Client: How does the starting design sit on its target, a CARDB domain-containing protein from Cyclobacteriaceae?

Target sequence: MNFSTLTWIVFAGIQSVTSFSIQPEGIYDLEATEVIVNTTETGERYFAYVITNVGSEPAPAGSYEVFLSVNGKVISLDTKTSALDPGKSILYTSETKFSPDRKKKKLKYKLTIHTKDGNKSNNQHKGVVEWE

Starting minibinder: QKIEERFNRAFSEKYFFEEYIEFFAGILVSVLIKRGKLKEEDAEKIINLIIKVSKKYKPPKPHGAFIDTLIDEYKELIEKELQ

Predicted structure:
């Protein structure tokens, strides 16, 4: 191997790294995609929720935490998260039921993603379910 | 007591309760329809198959589960049931 070949390989490797470094790469973008509410035959409500990596970089395992709260109280969470590749989604389920209560006219829910190094623009999903 | 133990570990890691099975089947079918992998006219048939295999094989409750993995697992269970 001659010096010209070795220099080209090192330069190409450095150029590759610097090209990726000057783009907003290394930032994953986790979306609080959806909160799904179901109602039992007796009018009770319960929840499932979805997060998605909508970025171009993987979210490392343990780099984020997921919380679902209802009326200000966390009812479901994941703090030992798996790595999440771009375009992939995770389903969470909660079996906590909320019975109809005329004094509490609404169920306010909030899905939150806490990230260490990710993009934070999509990290909450809020909604309200009214008792009818 | 750790927050994780109080809120997350209080739920069984066993199979779904029956009412959750129907809800979960609806979620998977909705995903398949959004992806163009299932026609809306076939939704009820696939929902019923997911419910059937869930009750029979009692797969683990999905909490922190990849949706693609869930789809693949239920596809395998349905194929096994149809043999």
């Amino acid at each position: 191997m001659n010096f010209s070949t070795l220099t080209w390989i090192v330069f190409a490797g450095i150029q590759s790294v610097t090209s990726f470094s000057i783009q907003p790469e290394g930032i994953y973008d986790l979306e609080a995609t959806e909160v799904i509410v179901n109602t039992t035959e007796t009018g009770e409500r319960y929840f499932a929720y979805v997060i998605t990596n909508v970025g171009s970089e993987p979210a490392p395992a343990g780099s984020y935490e997921v919380f679902l709260s209802v009326n200000g109280k966390v009812i479901s969470l994941d703090t030992k998260t798996s790595a999440l590749d771009p375009g992939k989604s995770i389903l969470y389920t909660s079996e906590t039921k909320f019975s109809p209560d005329r004094k509490k006219k609404k169920l306010k829910y909030k899905l939150t993603i806490h990230t260490k190094d990710g993009n934070k623009s999509n990290n909450q999903h809020k909604g309200v379910v009214e008792w009818e | 007591q750790k927050i994780e133990e109080r809120f997350n570990r209080a739920f069984s890691e066993k199979y779904f309760f029956e009412e959750y099975i129907e809800f979960f089947a609806g979620i998977l079918v909705s995903v398949l329809i959004k992806r163009g992998k299932l026609k809306e006219e076939d939704a009820e048939k696939i929902i019923n198959l997911i419910i059937k295999v869930s009750k029979k094989y009692k797969p683990p409750k999905p909490h922190g589960a990849f949706i693609d993995t869930l789809i693949d697992e239920y596809k395998e269970l349905i194929e096994k049931e149809l043999q």

Consultant: The structures and every shift in binding come from computation, not experiment. Residues are the binder's unless I call them the target's. The second helix lies across the target's sheet, with Phe23 and Ile27 on a hydrophobic patch including target Ile36, Ala48 and Leu91. Gly64, Ala65 and Ile67 form backbone hydrogen bonds along the target strand carrying Ser89 and Leu91. Lys61 and Asp68 make salt bridges with target Glu95 and Lys88.

Client: Rate Arg9→Pro/Pro62→Gly for the first round: is it predicted to help, hurt or be neutral?

Consultant: It hurts badly, leaving no reliable pose. Arg9 has no steady contact, but Pro62 rests on target Leu91 and hydrogen-bonds through its backbone to target Thr93. Glycine may loosen that loop, though the new proline could also distort the binder.

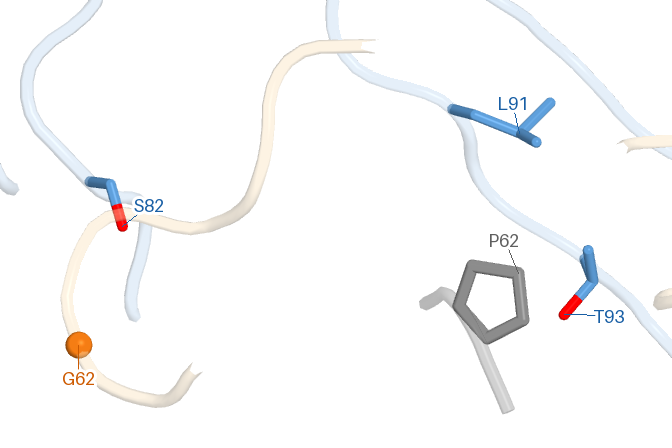
Pro62→Gly overlaid on the earlier pose near target Leu91 and Thr93, with the old side chain gray, the new orange and target residues blue. Here and below, any dashes link polar atoms that lie close in one sampled model; the description keeps to bonds found in a majority of the models.

Client: In what direction, if any, would Glu19→Asp/Ile27→Val/Val31→Ile/Phe66→Leu move predicted binding?

Consultant: Upward, so this becomes the working design. The pose shifts. Asp19 keeps target Tyr46, leaves target Thr40 and gains a salt bridge with target Lys97. Val27 adds target Ala48 to its contacts, and Ile31 reaches target Ile36 and Leu91, which Val31 did not. Leu66 only grazes the area Phe66 covered. Charge pairing and a better hydrophobic fit are plausible reasons, but no single edit can take the credit.

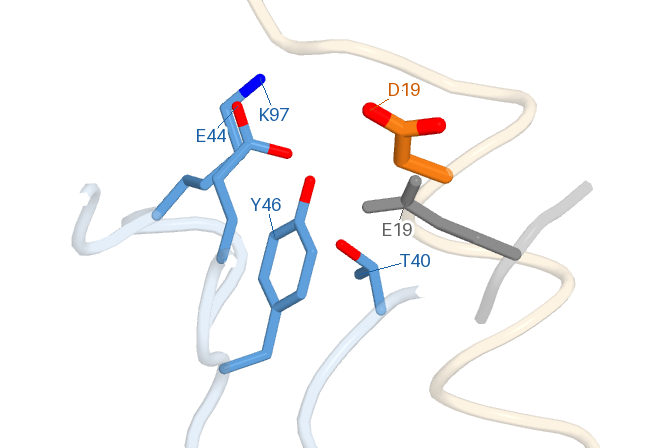
Glu19→Asp with target Thr40, Glu44, Tyr46 and Lys97.

Client: What's the predicted effect of Glu4→Asp/Tyr20→Phe/Pro62→Ala/Asp68→Leu?

Consultant: Strongly negative, with no dependable placement. Phenylalanine lacks the hydroxyl for Tyr20's hydrogen bond to target Thr93, and leucine cannot replace Asp68's salt bridge. Glu4 and Pro62 touch only lightly, although proline may stiffen its loop. Any of these might matter.

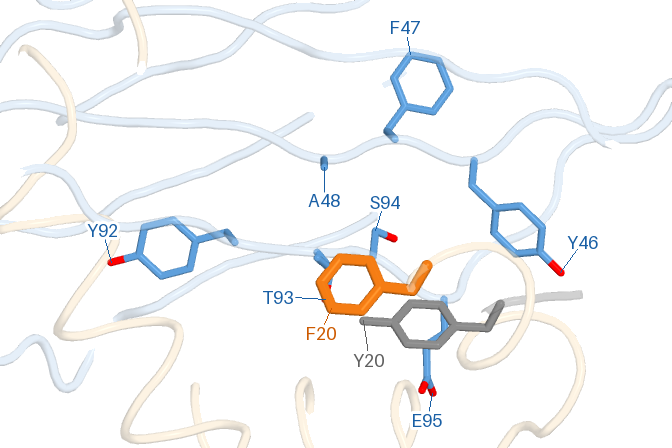
Tyr20→Phe overlaid on the earlier pose near target Tyr46, Thr93 and Glu95.

Client: Where is Glu4→Ser/Asp19→Phe/Tyr20→Met/His63→Thr expected to stand relative to the working design?

Consultant: Far behind; its position is unresolved. The edits remove the side chains that pair with target Lys97 and Thr93. They also replace His63, which lies against target Tyr92 and hydrogen-bonds to the target backbone at Leu77 and Thr93. Threonine may be too short for that.

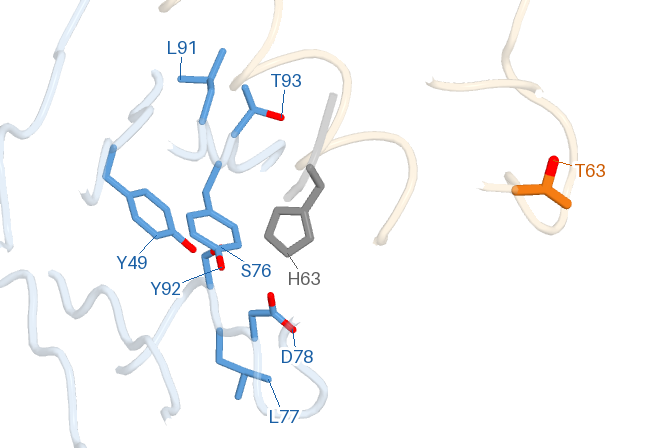
His63→Thr overlaid on the earlier pose near target Leu77, Tyr92 and Thr93.

Client: Is Asn8→Gln/Phe16→Asn/Phe24→Trp/Lys61→Gln predicted to help, hurt or be neutral?

Consultant: It hurts. Gln61 gives up the salt bridge to target Glu95 for hydrogen bonds to target Thr93, perhaps a poor trade beside an acidic residue. Trp24 loses Phe24's faint touch on target Leu91 and Thr93. Contacts at positions 8 and 16 hardly change.

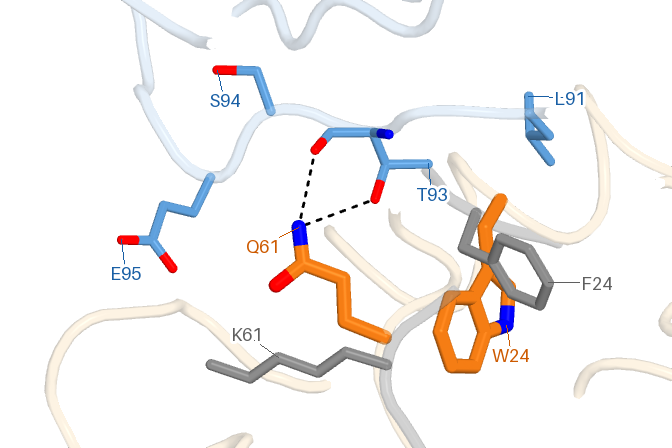
Lys61→Gln and Phe24→Trp with target Leu91, Thr93 and Glu95.

Client: Which way would Phe11→Lys/Val27→Ala/Ile31→Val/Leu66→Asp move modelled binding?

Consultant: Sharply downward, and no clear arrangement emerges. Shrinking positions 27 and 31 probably leaves gaps over target Ile36 and Leu91, while Asp66 puts a charge near the hydrophobic target Leu84 and Ile90. Phe11 has no lasting contact to lose.

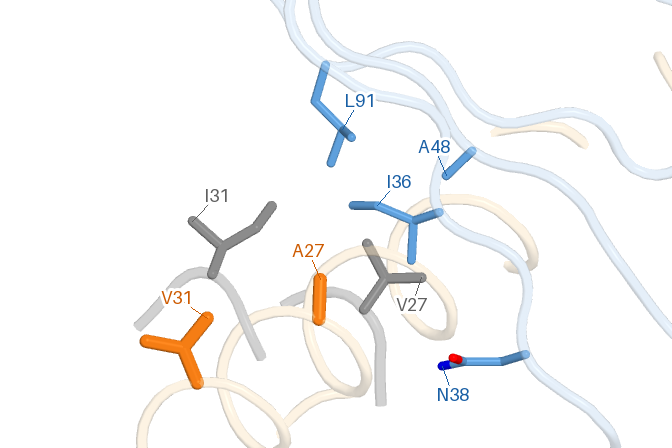
Val27→Ala and Ile31→Val overlaid on the earlier pose near target Ile36, Ala48 and Leu91.

Client: What effect is expected from Phe16→Leu/Phe23→Ile/Gly64→Pro/Leu70→Phe?

Consultant: A very negative one, without a trustworthy pose. Phe23's ring spans target Asn38, Tyr46, Phe47 and Ala48, a surface isoleucine may not cover. Proline lacks the backbone NH that Gly64 can offer target Leu91. Phe16 and Leu70 make only glancing contacts.

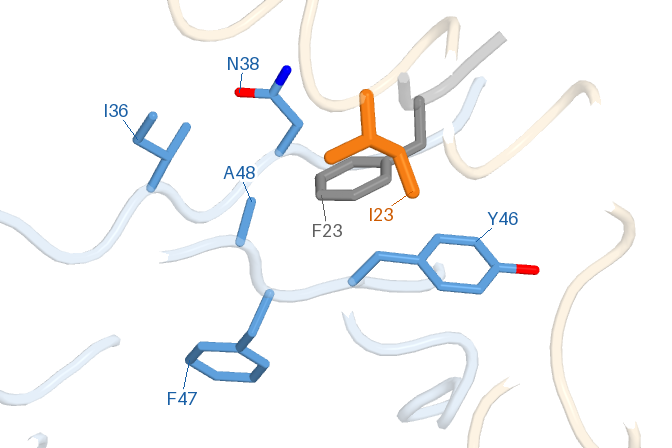
Phe23→Ile overlaid on the earlier pose near target Asn38, Tyr46 and Ala48.

Client: Where do the predictions put Phe7→Trp/His63→Leu against the working design?

Consultant: Far behind, with the docking uncertain. Phe7 has no regular contact, so suspicion falls on position 63. Leucine might still lean on target Tyr92, but its side chain cannot hydrogen-bond to the target's backbone.

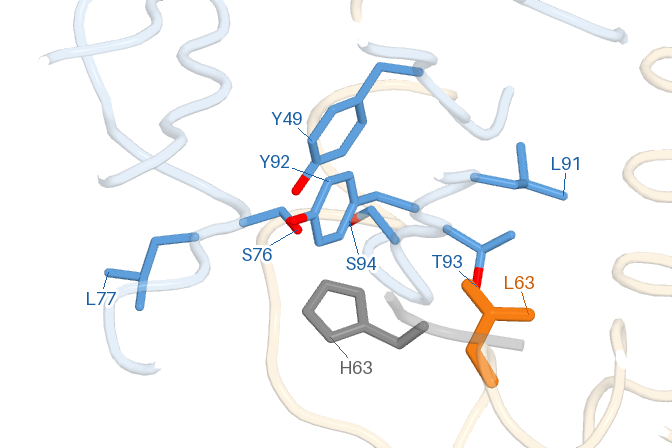
His63→Leu overlaid on the earlier pose near target Leu77, Tyr92 and Thr93.

Client: Rate Ala10→Gly/Tyr20→Gln: predicted to help, hurt or be neutral?

Consultant: It helps, and both edits enter the working design. Gln20 only brushes target Thr93, Ser94 and Glu95, where Tyr20 packed and made a hydrogen bond. Gly10 newly grazes target Glu95. Elsewhere, Phe23's backbone bonds to target Asn38 and Leu66 settles on target Ile90, while His63 loses its bond to target Thr93. The edited residues' own contacts don't explain the gain.

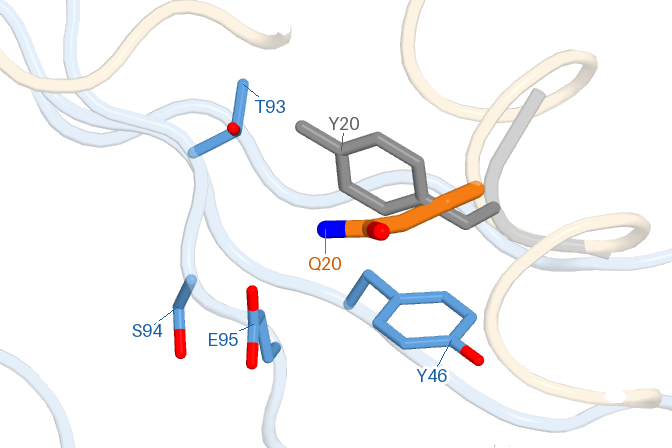
Tyr20→Gln with target Thr93, Ser94 and Glu95.

Client: In what direction would Gly26→Lys/Gly64→Pro move computed binding?

Consultant: Steeply downward. Pro64 lies against target Ile90 and Tyr92 but loses the backbone pairing with target Leu91. Lys26 presses on target Asn38, which glycine merely skimmed. The binder shifts, dropping hydrogen bonds to target Asn38 and Leu77. Added packing apparently cannot make up for disrupted strand pairing.

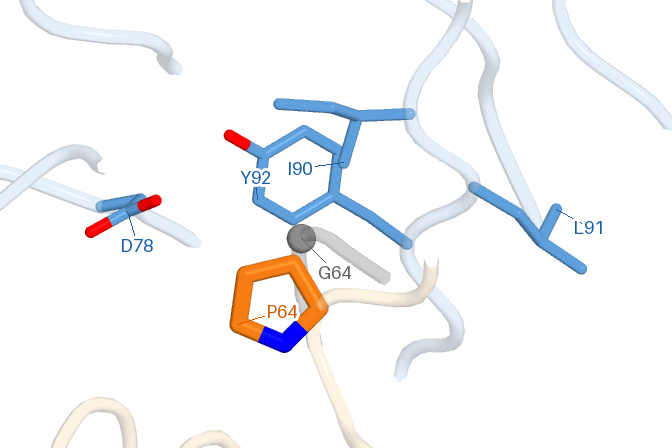
Gly64→Pro with target Ile90, Leu91 and Tyr92.

Client: What's the predicted effect of Ile67→Val/Asp68→Glu?

Consultant: Negative. Val67 keeps the backbone bond to target Ser89 but loses Ile67's packing against target Val50 and Leu91. Glu68 touches target Lys88 without the salt bridge. The pose moves, and Lys14 pairs with target Glu95, but Val27 and Ile31 each lose a hydrophobic contact.

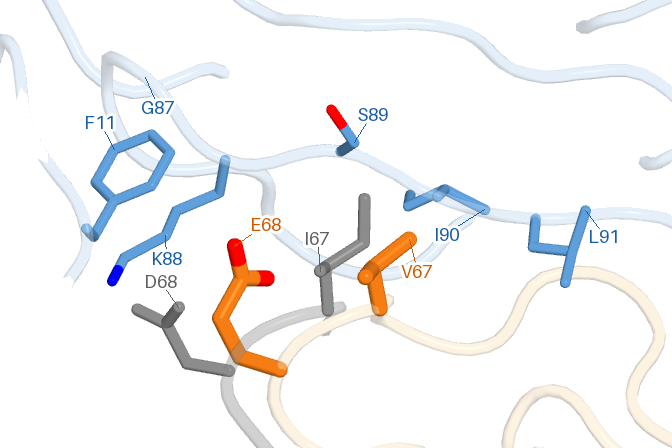
Ile67→Val and Asp68→Glu near target Lys88, Ser89 and Leu91, with the old binder overlaid on the new pose.

Client: Where would Asn8→Lys/Ile67→Val stand in predicted binding?

Consultant: Behind the working design. Position 8 stays clear of the target. Val67 retains target Leu91 this time but again misses target Val50, and Leu66 slips off target Ile90. That suggests isoleucine's extra carbon supplies useful reach.

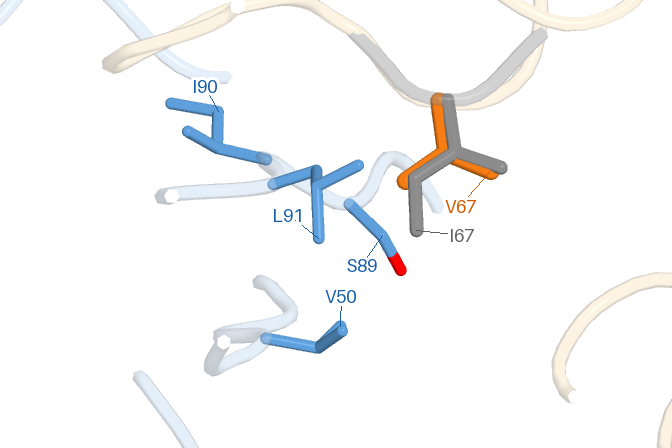
Ile67→Val with target Val50, Ser89, Ile90 and Leu91.

Client: Should Gln20→Met/Val27→Tyr/Ile31→Val/Lys34→Pro help, hurt or be neutral in the predictions?

Consultant: It hurts greatly, and no convincing complex forms. Tyrosine may be too bulky for Val27's place among target Ile36, Ala48 and Leu91, while Val31 shortens a neighboring contact. Pro34 removes a salt bridge with target Glu34 and could disturb the helix.

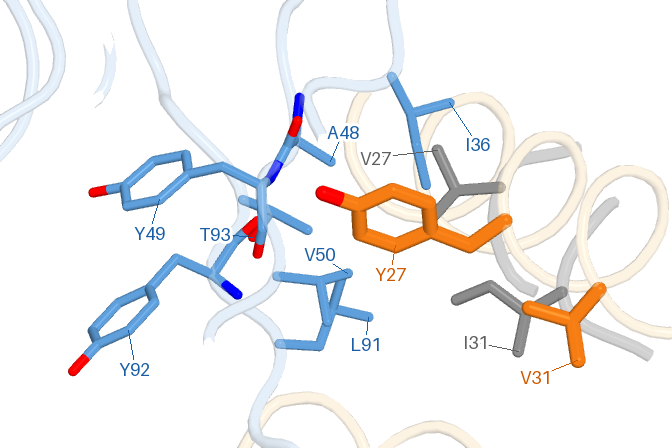
Val27→Tyr and Ile31→Val overlaid on the earlier pose near target Ile36, Ala48 and Leu91.

Client: Which way is Ser54→His/Asp68→Glu expected to move binding?

Consultant: Far downward. Position 54 makes no stable contact either way. Glu68 again meets target Lys88 without a salt bridge, and in the shifted pose Asp19 loses target Tyr46 and Lys97. The shorter acid seems to fit better, though His54 could act indirectly.

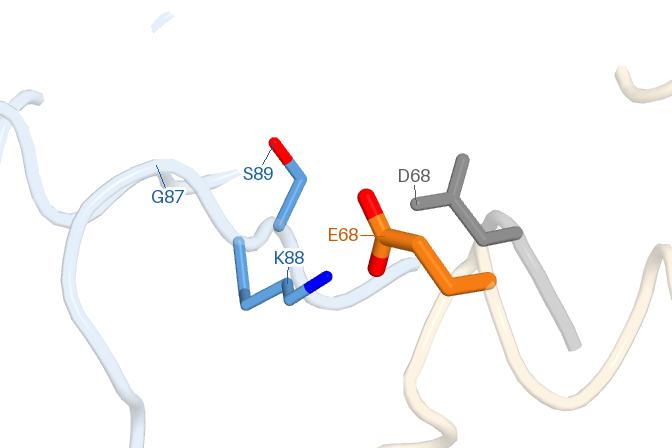
Asp68→Glu with target Gly87, Lys88 and Ser89.

Client: What's the modelled effect of His63→Lys/Gly64→Pro?

Consultant: Severely negative, with no well-defined binding position. Lysine replaces the ring that lies on target Tyr92 and bonds to target Leu77, while proline probably disrupts pairing with target Leu91. Two adjacent anchors change at once.

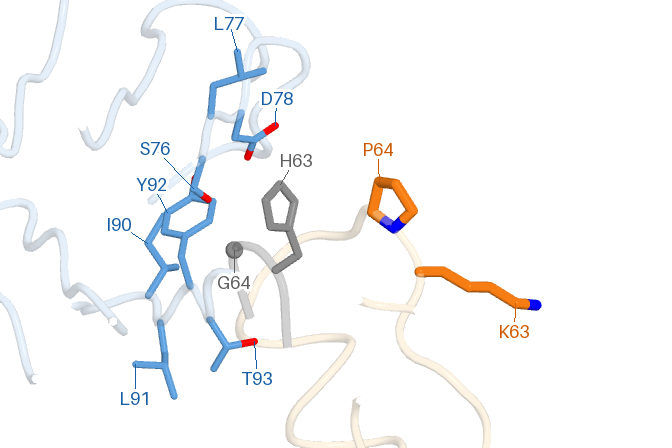
His63→Lys and Gly64→Pro overlaid on the earlier pose near target Leu77, Leu91 and Tyr92.

Client: Where is Arg9→Met/Phe16→Trp/Gln20→Arg/Ala65→Val predicted to stand against the working design?

Consultant: Behind it. Arg20 gains a salt bridge with target Glu95, Trp16 reaches target Thr39, and Val65 keeps its backbone bond. But the binder shifts, separating Asp19 from target Tyr46 and Ile31 from target Ile36. The larger side chains may gain contacts at the cost of overall fit.

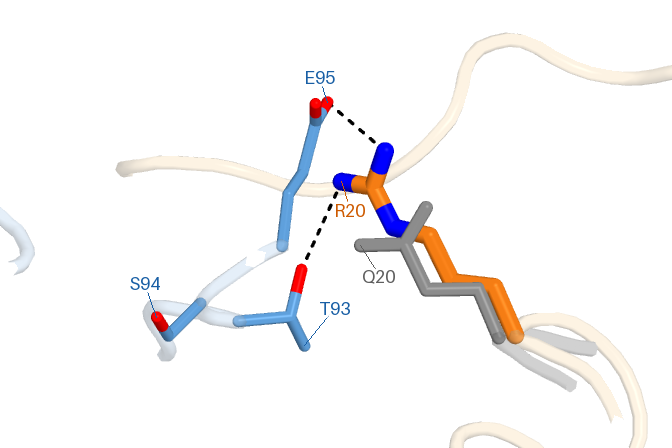
Gln20→Arg with target Thr93, Ser94 and Glu95.

Client: Rate the predicted binding of Asp19→Glu/Val27→Ile/Leu66→Ile/Glu79→Lys: helps, hurts or neutral?

Consultant: It hurts heavily, leaving the pose in doubt. Longer side chains may upset Asp19's pairing with target Lys97 and Val27's fit, while Ile66 branches differently beside target Lys88 and Ile90. Glu79 has no steady partner. Yet the starting design docks with Glu19 and Ile27, so the contacts don't fully explain this.

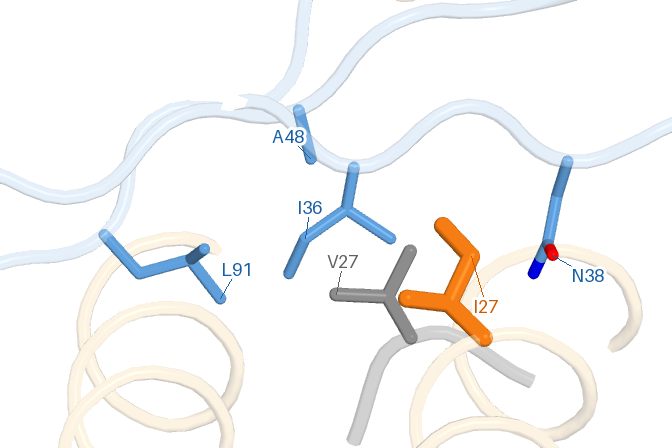
Val27→Ile overlaid on the earlier pose near target Ile36, Ala48 and Leu91.

Client: In what direction would Gly26→Ile/His63→Ala/Gly64→Gln/Ile67→Leu move predicted binding?

Consultant: Strongly downward, with no credible placement. Ala63 removes the histidine's ring and hydrogen bond, and Leu67 reshapes the side chain reaching target Val50. Replacing the glycines adds bulk beside target Asn38 and the paired strand. Their separate effects are unknown.

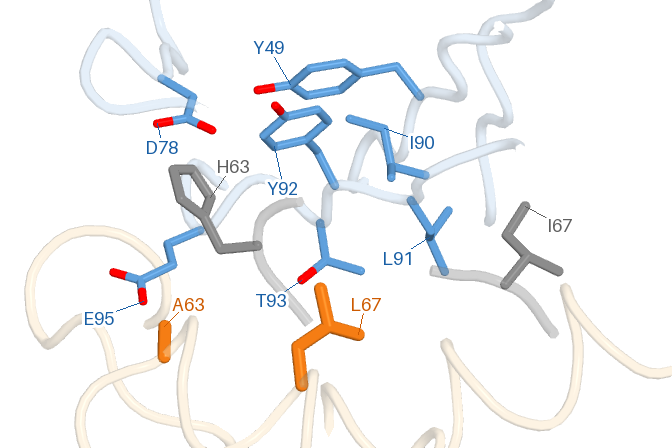
Ile67→Leu and His63→Ala overlaid on the earlier pose near target Ile90, Leu91 and Tyr92.

Client: Which design comes out best overall?

Consultant: The one carrying Ala10→Gly/Glu19→Asp/Tyr20→Gln/Ile27→Val/Val31→Ile/Phe66→Leu. It is predicted to bind far better than the start, and its modelled interface is well defined.

Final sequence: QKIEERFNRGFSEKYFFEDQIEFFAGVLVSILIKRGKLKEEDAEKIINLIIKVSKKYKPPKPHGALIDTLIDEYKELIEKELQ

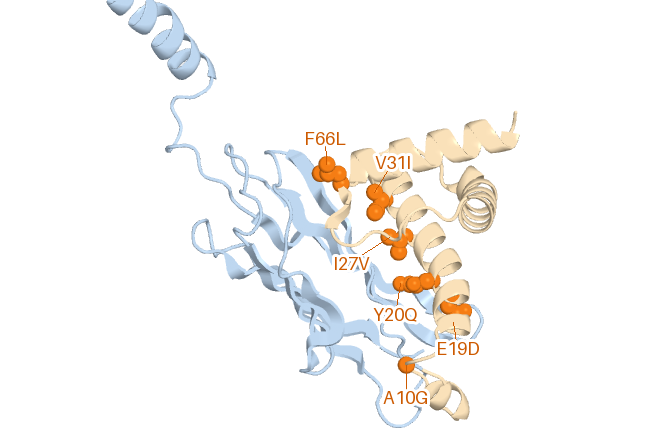
The final complex, with the target pale blue, the binder pale orange and side chains that differ from the start as orange spheres.

Client: So what does this target want from a binder?

Consultant: The predictions favor backbone pairing along target Ser89 to Thr93, supplied by Pro62, Gly64, Ala65 and Ile67, with His63 lying on target Tyr92 and bonding to target Leu77. They favor closely fitted hydrophobic side chains: aromatic Phe23 over target Tyr46 and Ala48, Val27 and Ile31 over target Ile36 and Leu91, Leu66 on target Ile90, and Ile67 reaching target Val50. Around these, Asp19, Lys34, Lys61 and Asp68 complement target Lys97, Glu34, Glu95 and Lys88, respectively. Position 20 can make do with a lightly touching glutamine.

They disfavor proline in the pairing strand, replacing His63, shortening Ile67, lengthening Asp68, and large size changes at position 27. Since every round combines edits, these preferences remain inferences, best supported where separate variants lose the same contact, as at positions 67 and 68.